# Side-chain substitutions in a minibinder against an Acetivibrio DUF2383 protein

A phenylalanine projects from a helix of the target, a DUF2383 domain-containing protein from Acetivibrio, and the side chains of an 86-residue helical minibinder gather around its ring. A histidine lies to one side of it, and an asparagine and a cluster of glutamates lie to the other.

Target sequence: MENTVVNELNTVLKGEHMAVESYDRFIHMVEDDRVKEEFQKILDDHKRHVKLLEKRIEELGGEPKEDLGFAGVMANAKLAMRTMGDKKTIDLVKQAYDGEGKGIAMVKEIIKGDLDDESAKLMQDILAKEHEHLFNINRIIEELEELN

Starting binder sequence: SDDDRAFKLKRGLRDLAYIHAYQPLPEAERTISELSARRLEVLEEAADIVLDLAERGELDGPGISEADLEFYRSLREITRRARARK

Structure prediction before any mutation:
Amino acid sequence: MENTVVNELNTVLKGEHMAVESYDRFIHMVEDDRVKEEFQKILDDHKRHVKLLEKRIEELGGEPKEDLGFAGVMANAKLAMRTMGDKKTIDLVKQAYDGEGKGIAMVKEIIKGDLDDESAKLMQDILAKEHEHLFNINRIIEELEELN
Amino acid sequence: SDDDRAFKLKRGLRDLAYIHAYQPLPEAERTISELSARRLEVLEEAADIVLDLAERGELDGPGISEADLEFYRSLREITRRARARK
């Protein structure tokens, strides 16, 4: 079935769209310029992943899914509203950490599937970058916890 | 709190796994040398836990080989030496 690989890539693409939306929102909410700068680098990585996934899905004859829908937008808005106050920065950074961890878990499961070599290579590259994001976000968490 | 400590250790275990998965030892040594004293402390604790469980036969997983354990031993030594320099 051609759409097994396309469906799995679209599942990853959906996650990348959610990451783009989440990081864009986090950047607007965070007041610490160093955290904004790091989150911007991570956002740019996720935007690049969106483009790579869209291209790969089209190469496989599939249609990239772009629409998170109204429910997805509302869920992100509700999450952003719940994280306010002085603890807002570290809580947002911990949410970003959790989100990347969930992305890693999803990609690891998809890699176990029956992917063609080019799609598998893309998944490995995304996975490596998501691990790098966790490493860098942990630096931020540790720095913020030290200021307590 | 117990939740904060558990989360900190989880992040240390993930740092350890990241270094193991993506960095050969010379790169790992550079990465570890640049970590803060607090991150090094957590990283060493994570390495100790993994190695203690493995040496007692209580750690089991398809991704843990003898070569992996030797790499973790190297990371622990590198981390201890980096801590001594702080």

Structures and binding changes alike are computed for each variant, and none is measured.

The phenylalanine, target F135, meets binder residues D15, Y18, I19, T31, L35 and R39. The binder's first helix runs along the site from F7 to Y22, and its third helix presents R38 and R39. Below, target residues are marked as such, and all others are the binder's. Each design derives from the baseline, the best design up to that point.

1. For R14->H with V42->T, the predicted change in binding is an increase, and this design becomes the baseline. In the first helix, R14 lies against target Y97 and L134, whereas the compact histidine lies against target H131 and L134. R38 also gains a salt bridge to target E145. Position 42, in the third helix, has no lasting target contact in either form, but the two substitutions cannot be credited separately.

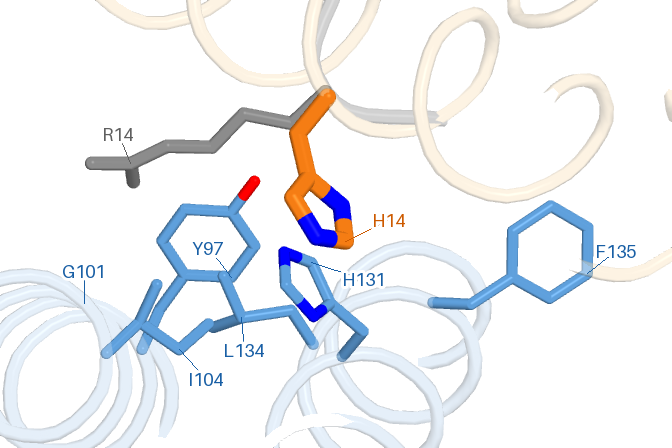
R14->H near target Y97, H131 and L134, with the old side chain in gray, the new one in orange and target residues in blue. Here and below, any dashes link polar atoms that lie close in one sampled model; some don't hold up in repeat predictions, and the text doesn't count them.

2. Versus the baseline, the design with Y22->A, L35->Q, R38->E and R39->P is predicted to be much the weaker binder. No reliable complex emerges, so any explanation rests on the old contacts. Alanine cannot supply the hydrogen bond from Y22 to target H131, and glutamate at 38 would face target E142 and E145 with like charge. Proline may also distort the third helix.

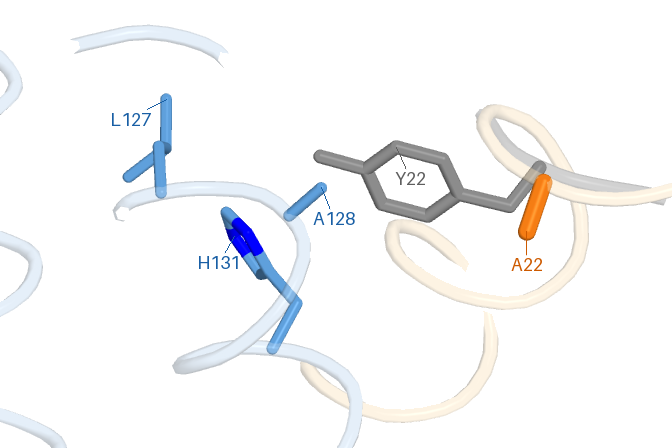
Y22->A superimposed on the baseline pose, beside target L127, A128 and H131.

3. Predicted binding under F7->I and R38->N is severely impaired, and the binder's placement becomes uncertain. In the baseline, F7 rests against target K94, Y97 and I141, while R38 pairs with target E142 and E145. Isoleucine lacks the flat aromatic face, and asparagine lacks both charge and reach. Either loss could matter.

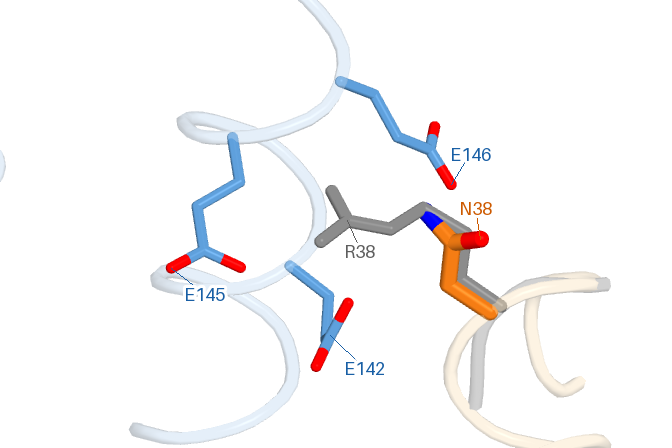
R38->N overlaid on the baseline pose, near target E142, E145 and E146.

4. F7->I, D15->W and S36->R are expected to weaken binding greatly. The bound arrangement is unresolved. Besides the loss of the F7 ring, a bulky indole replaces a small aspartate that fits against target F135 and hydrogen-bonds to target N138, so crowding is plausible. S36, in a loop, only grazes target E146 in the baseline.

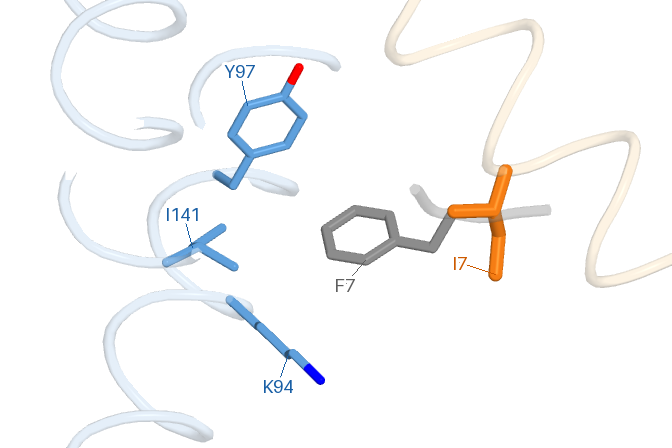
F7->I placed on the baseline pose, among target K94, Y97 and I141.

5. Modelling indicates that K8->R, S33->A, A47->L and I64->V strengthen the interface, and all four are carried forward. Position 8 stays positive and only brushes target E142, and the others make no persistent target contact. H14 exchanges target H131 for target Y97, and R38 loses its contact with target E146. These shifts do not clearly explain the gain, which might arise within the binder's own fold.

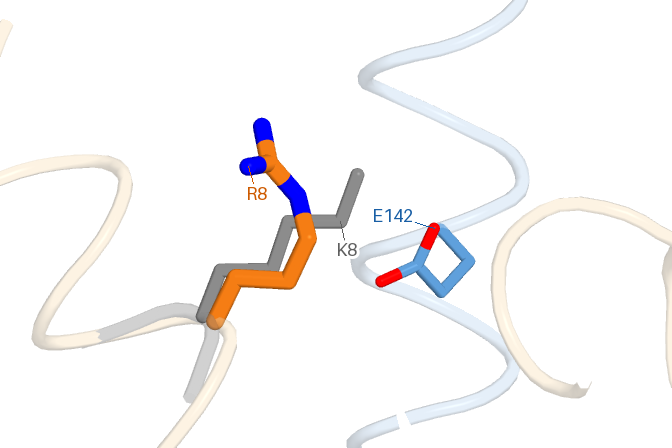
K8->R beside target E142.

6. For H14->G, Y18->W, R39->E and E58->T, the computed change in binding is a large decrease, with no dependable complex to inspect. Glycine removes the side chain that meets target Y97 and L134, and tryptophan enlarges the ring lying on target H131, E132 and F135. Glutamate at 39 would bring negative charge close to target E142. Loop residue E58 has no regular target partner.

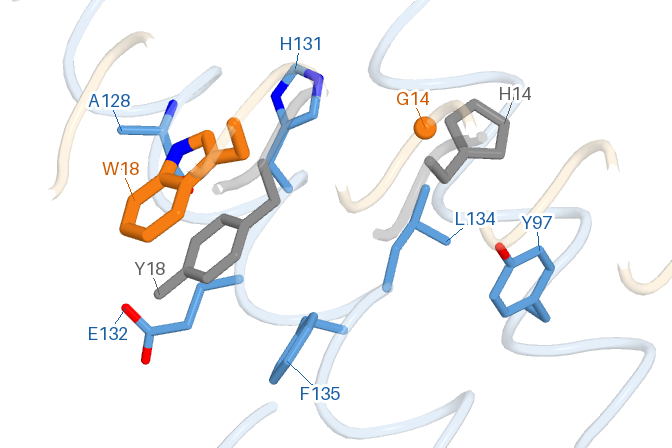
Y18->W and H14->G superimposed on the baseline pose, with target Y97, H131, E132, L134 and F135.

7. Against the baseline, the design carrying R8->Y, R11->F, Y18->R and R39->A is predicted to bind far more weakly. Its position on the target is unsettled. The original R11 hydrogen-bonds to target N138 and forms salt bridges with target E142 and E145, none of which phenylalanine can do. The substitutions at 18 and 39 also remove side chains that flank target F135, so several losses probably combine.

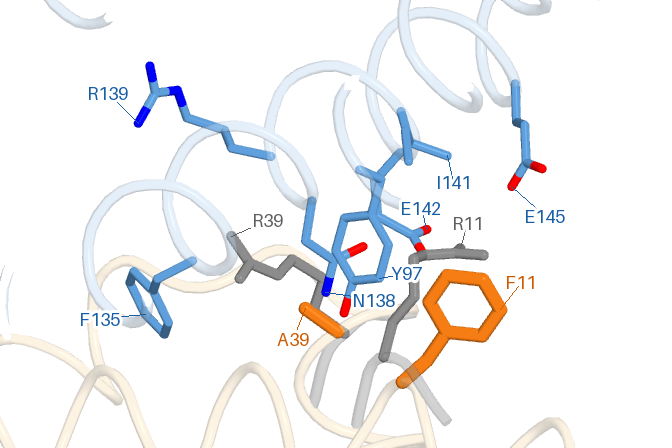
R11->F and R39->A overlaid on the baseline pose, near target F135, N138, E142 and E145.

8. Modelled binding under D4->E, E66->P and F71->K is improved, making this design the baseline. Position 4 lies in the first helix and positions 66 and 71 in the fourth. None holds a stable contact with the target before or after, so the contacts leave the improvement unexplained.

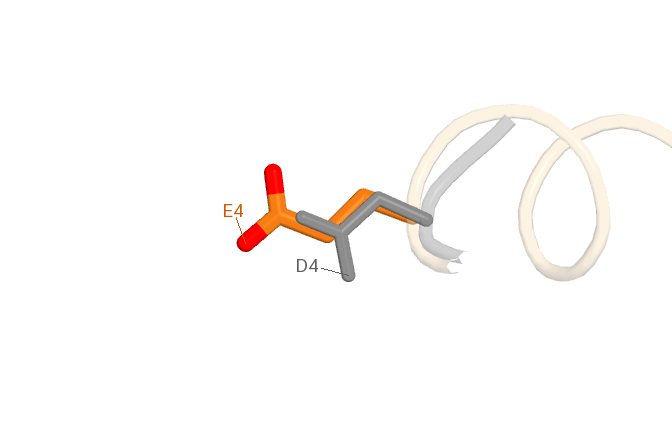
D4->E, with no target residue near enough to be drawn.

9. Y18->A, Y22->D, L35->F and R38->M are expected to weaken binding sharply, and no trustworthy placement is found. The two baseline tyrosines together cover target A128, H131, E132 and F135, a surface that alanine and aspartate would probably leave partly bare. Methionine cannot form the salt bridges of R38, and the effect of a larger residue at 35, beside target F135, cannot be separated.

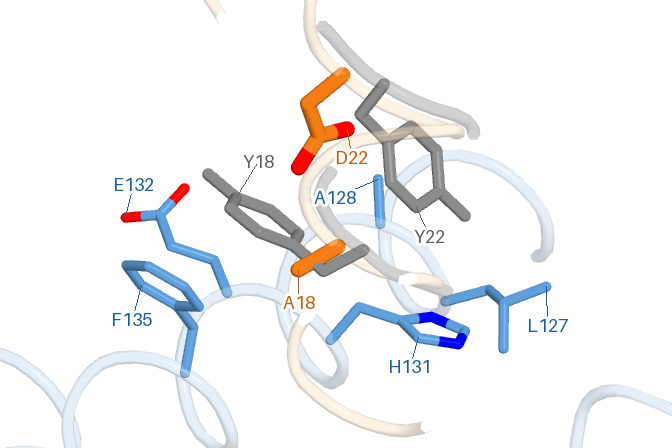
Y18->A and Y22->D placed on the baseline pose, against target A128, H131, E132 and F135.

10. According to the modelling, R11->Q, D15->L and R38->E greatly weaken the interface. The new geometry is uncertain, but both arginines that pair with target E142 and E145 are gone, and one is now an acid that would likely repel them. Leucine also lacks the carboxylate with which D15 can hydrogen-bond to target N138.

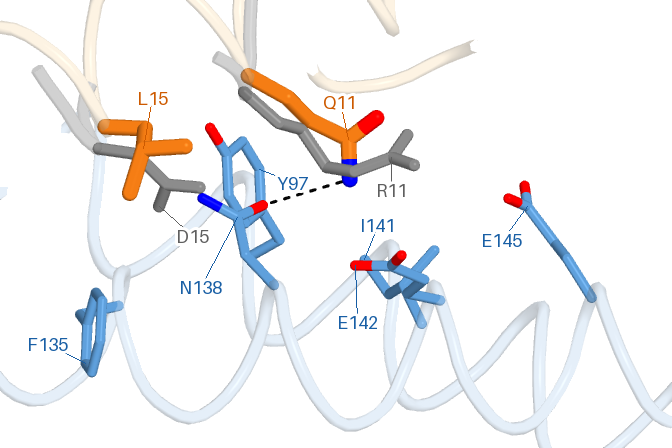
R11->Q and D15->L near target F135, N138, E142 and E145.

11. For R8->V, R11->F, Y22->T and L35->F, the prediction is a steep fall in binding, without a well-defined complex. Hydrophobic residues at 8 and 11 withdraw positive charge from the neighbourhood of target E142. Threonine is probably too short to cover target A128 and H131 as Y22 does, while phenylalanine at 35 would add bulk beside target F135.

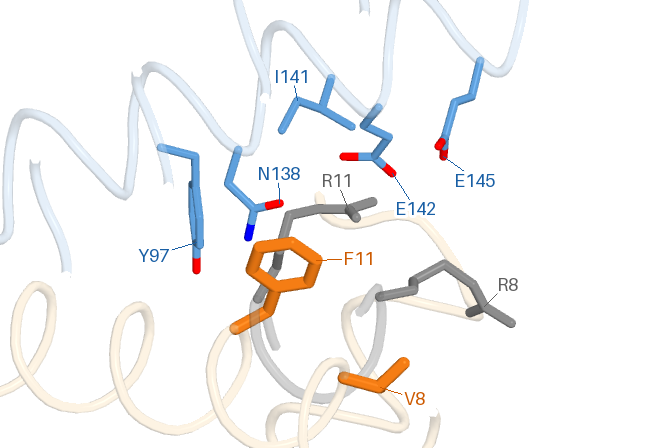
R11->F and R8->V with target Y97, N138, E142 and E145.

12. Relative to the baseline, the design with A17->G and Y18->W is predicted to be the weaker binder. Tryptophan retains the tyrosine's partners, target H131, E132 and F135, but neighbouring I19 loses contact with target F135. The faint contact of A17 with target H131 also disappears. The larger ring may displace its neighbour, or glycine may loosen the first helix.

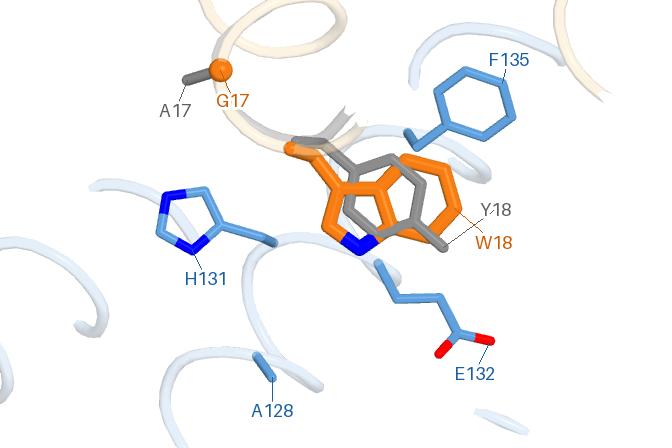
Y18->W and A17->G beside target A128, H131, E132 and F135.

13. Computed binding under R11->G, Y18->L and R39->Q is heavily impaired, and the binder cannot be placed with assurance. Glycine gives up the polar bonds of R11 along with its packing against target Y97 and I141. Leucine and glutamine are shorter than the residues they replace and may enclose target F135 less fully.

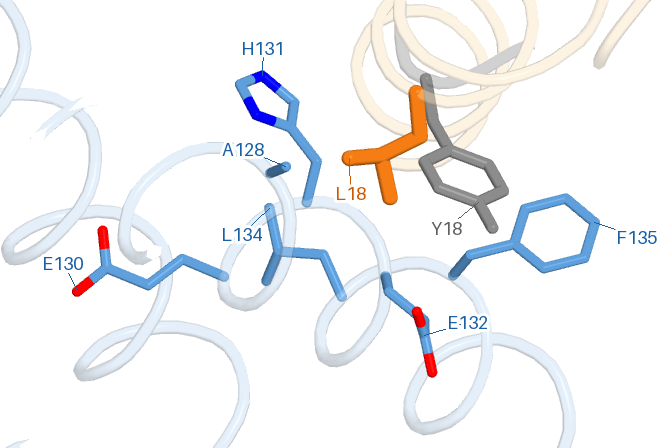
Y18->L superimposed on the baseline pose, near target H131, E132 and F135.

14. R8->K, D15->L, Y22->K and R39->K are expected to reduce binding drastically, leaving the new contacts undetermined. Position 8 merely reverts to its starting residue. Lysine at 39 keeps the charge but lacks arginine's broad guanidinium group, and it may not reproduce the hydrogen bond to the backbone of target F135. Losing the D15 bond to target N138, or the Y22 ring, could be equally responsible.

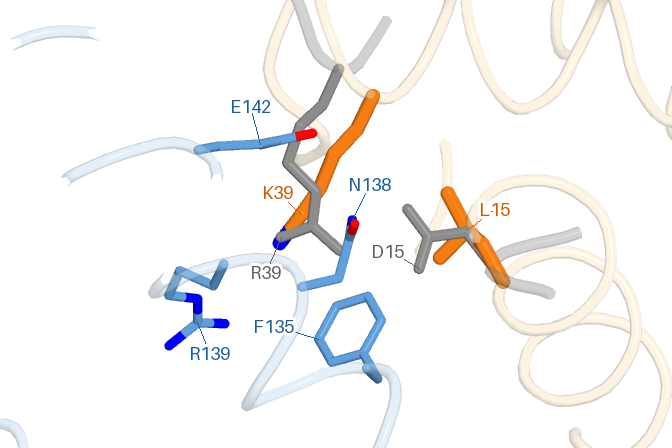
R39->K and D15->L around target F135, N138, R139 and E142.

15. In the modelling, F7->Y, D15->I and T31->M weaken the interface severely. Tyrosine keeps target K94 and Y97 but loses target I141. Isoleucine touches target F135 and N138 without the aspartate's hydrogen bond, and methionine, in the second helix, still meets target F135. Elsewhere, R39 loses contact with target N138, while H14 gains a hydrogen bond to target Y97. That gain apparently fails to offset the poorer fit around target N138 and I141.

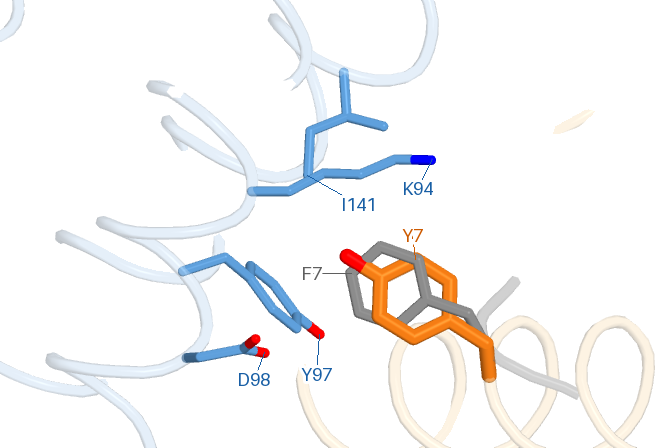
F7->Y among target K94, Y97, D98 and I141.

16. For R8->Y, R11->K, H14->L and D15->E, the expected change in binding is a large decrease, and no credible arrangement results. Positions 11 and 15 keep their charges, which hints that their hydrogen bonds to target N138 depend on side-chain length and shape. That inference is tentative, since position 8 also loses its charge and leucine replaces the histidine lying against target Y97 and L134.

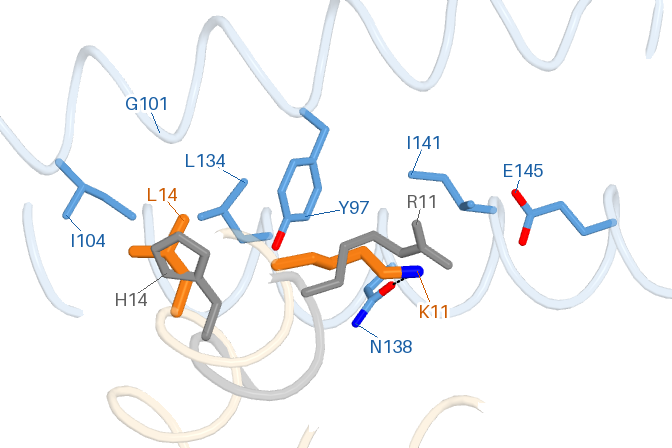
R11->K and H14->L near target Y97, L134, N138 and E145.

17. Compared with the baseline, the design bearing Y18->Q and Y22->L is predicted to be a far weaker binder, with an uncertain position on the target. All the arginines remain, so charge pairing seems insufficient by itself. At least one of the aromatic rings spanning target A128, H131, E132 and F135 appears to provide packing that its replacement cannot.

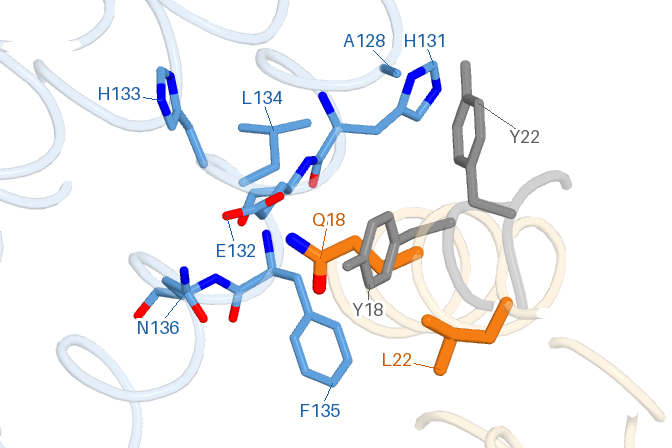
Y18->Q and Y22->L overlaid on the baseline pose, along target A128, H131, E132 and F135.

18. Modelling suggests that F7->A, R11->Y and R39->W weaken the interface greatly, and it yields no reliable complex. Alanine removes the ring that rests on target K94, Y97 and I141. Tyrosine cannot replace the salt bridges of R11, and a rigid tryptophan may fit poorly where R39 extends along target F135, N138, R139 and E142.

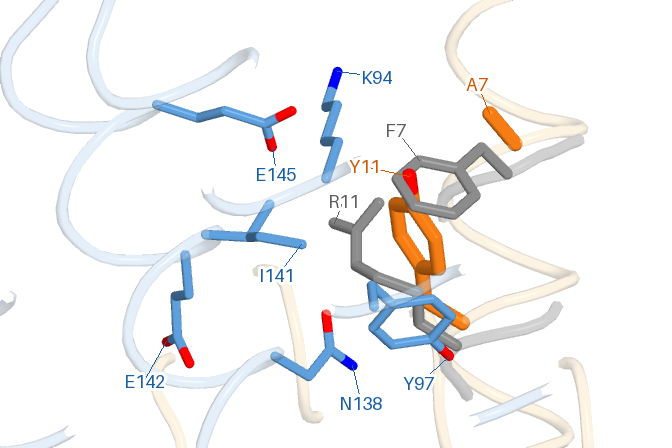
R11->Y and F7->A with target K94, Y97, N138, I141 and E142.

Design 8 is the best overall. It is predicted to bind far better than the starting binder, and its interface is modelled with confidence. It carries D4->E, K8->R, R14->H, S33->A, V42->T, A47->L, I64->V, E66->P and F71->K.

Final binder sequence: SDDERAFRLKRGLHDLAYIHAYQPLPEAERTIAELSARRLETLEEALDIVLDLAERGELDGPGVSPADLEKYRSLREITRRARARK

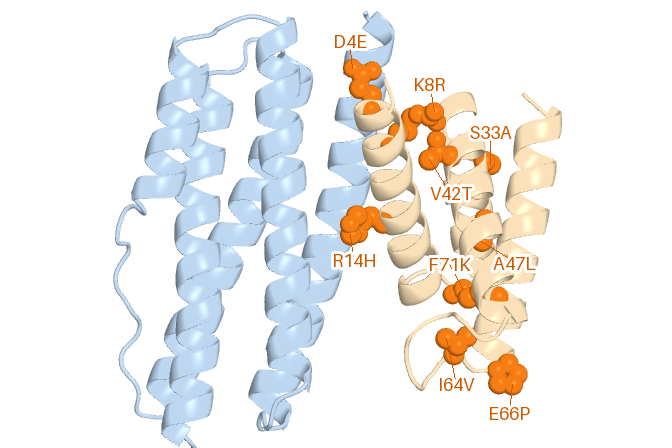
The whole final complex, with the target in pale blue, the binder in pale orange and side chains that differ from the start as orange spheres.

The predictions favor a binder with aromatic residues at both ends of the site and specific polar partners between them, although every substitution comes in company and single-position preferences remain inferences. Phenylalanine at 7 suits target K94, Y97 and I141, and tyrosines at 18 and 22 suit the surface around target H131. Histidine at 14 fits against target Y97 and L134, while I19, T31 and L35 help to surround target F135. Among the polar positions, the favored residues are aspartate at 15 for target N138, arginines at 11 and 38 for target E142 and E145, and arginine at 39 for the backbone of target F135.

The same predictions argue against removing these rings, placing acids opposite the target's glutamates, or exchanging the hydrogen-bonding partners of target N138 for hydrophobic residues. Even close substitutes, such as lysine at 11 or 39, glutamate at 15, tyrosine at 7 and tryptophan at 18, occur only in designs predicted to bind more weakly. Apart from position 14, the favored designs leave the main contact residues intact and vary positions at or beyond the edge of the interface.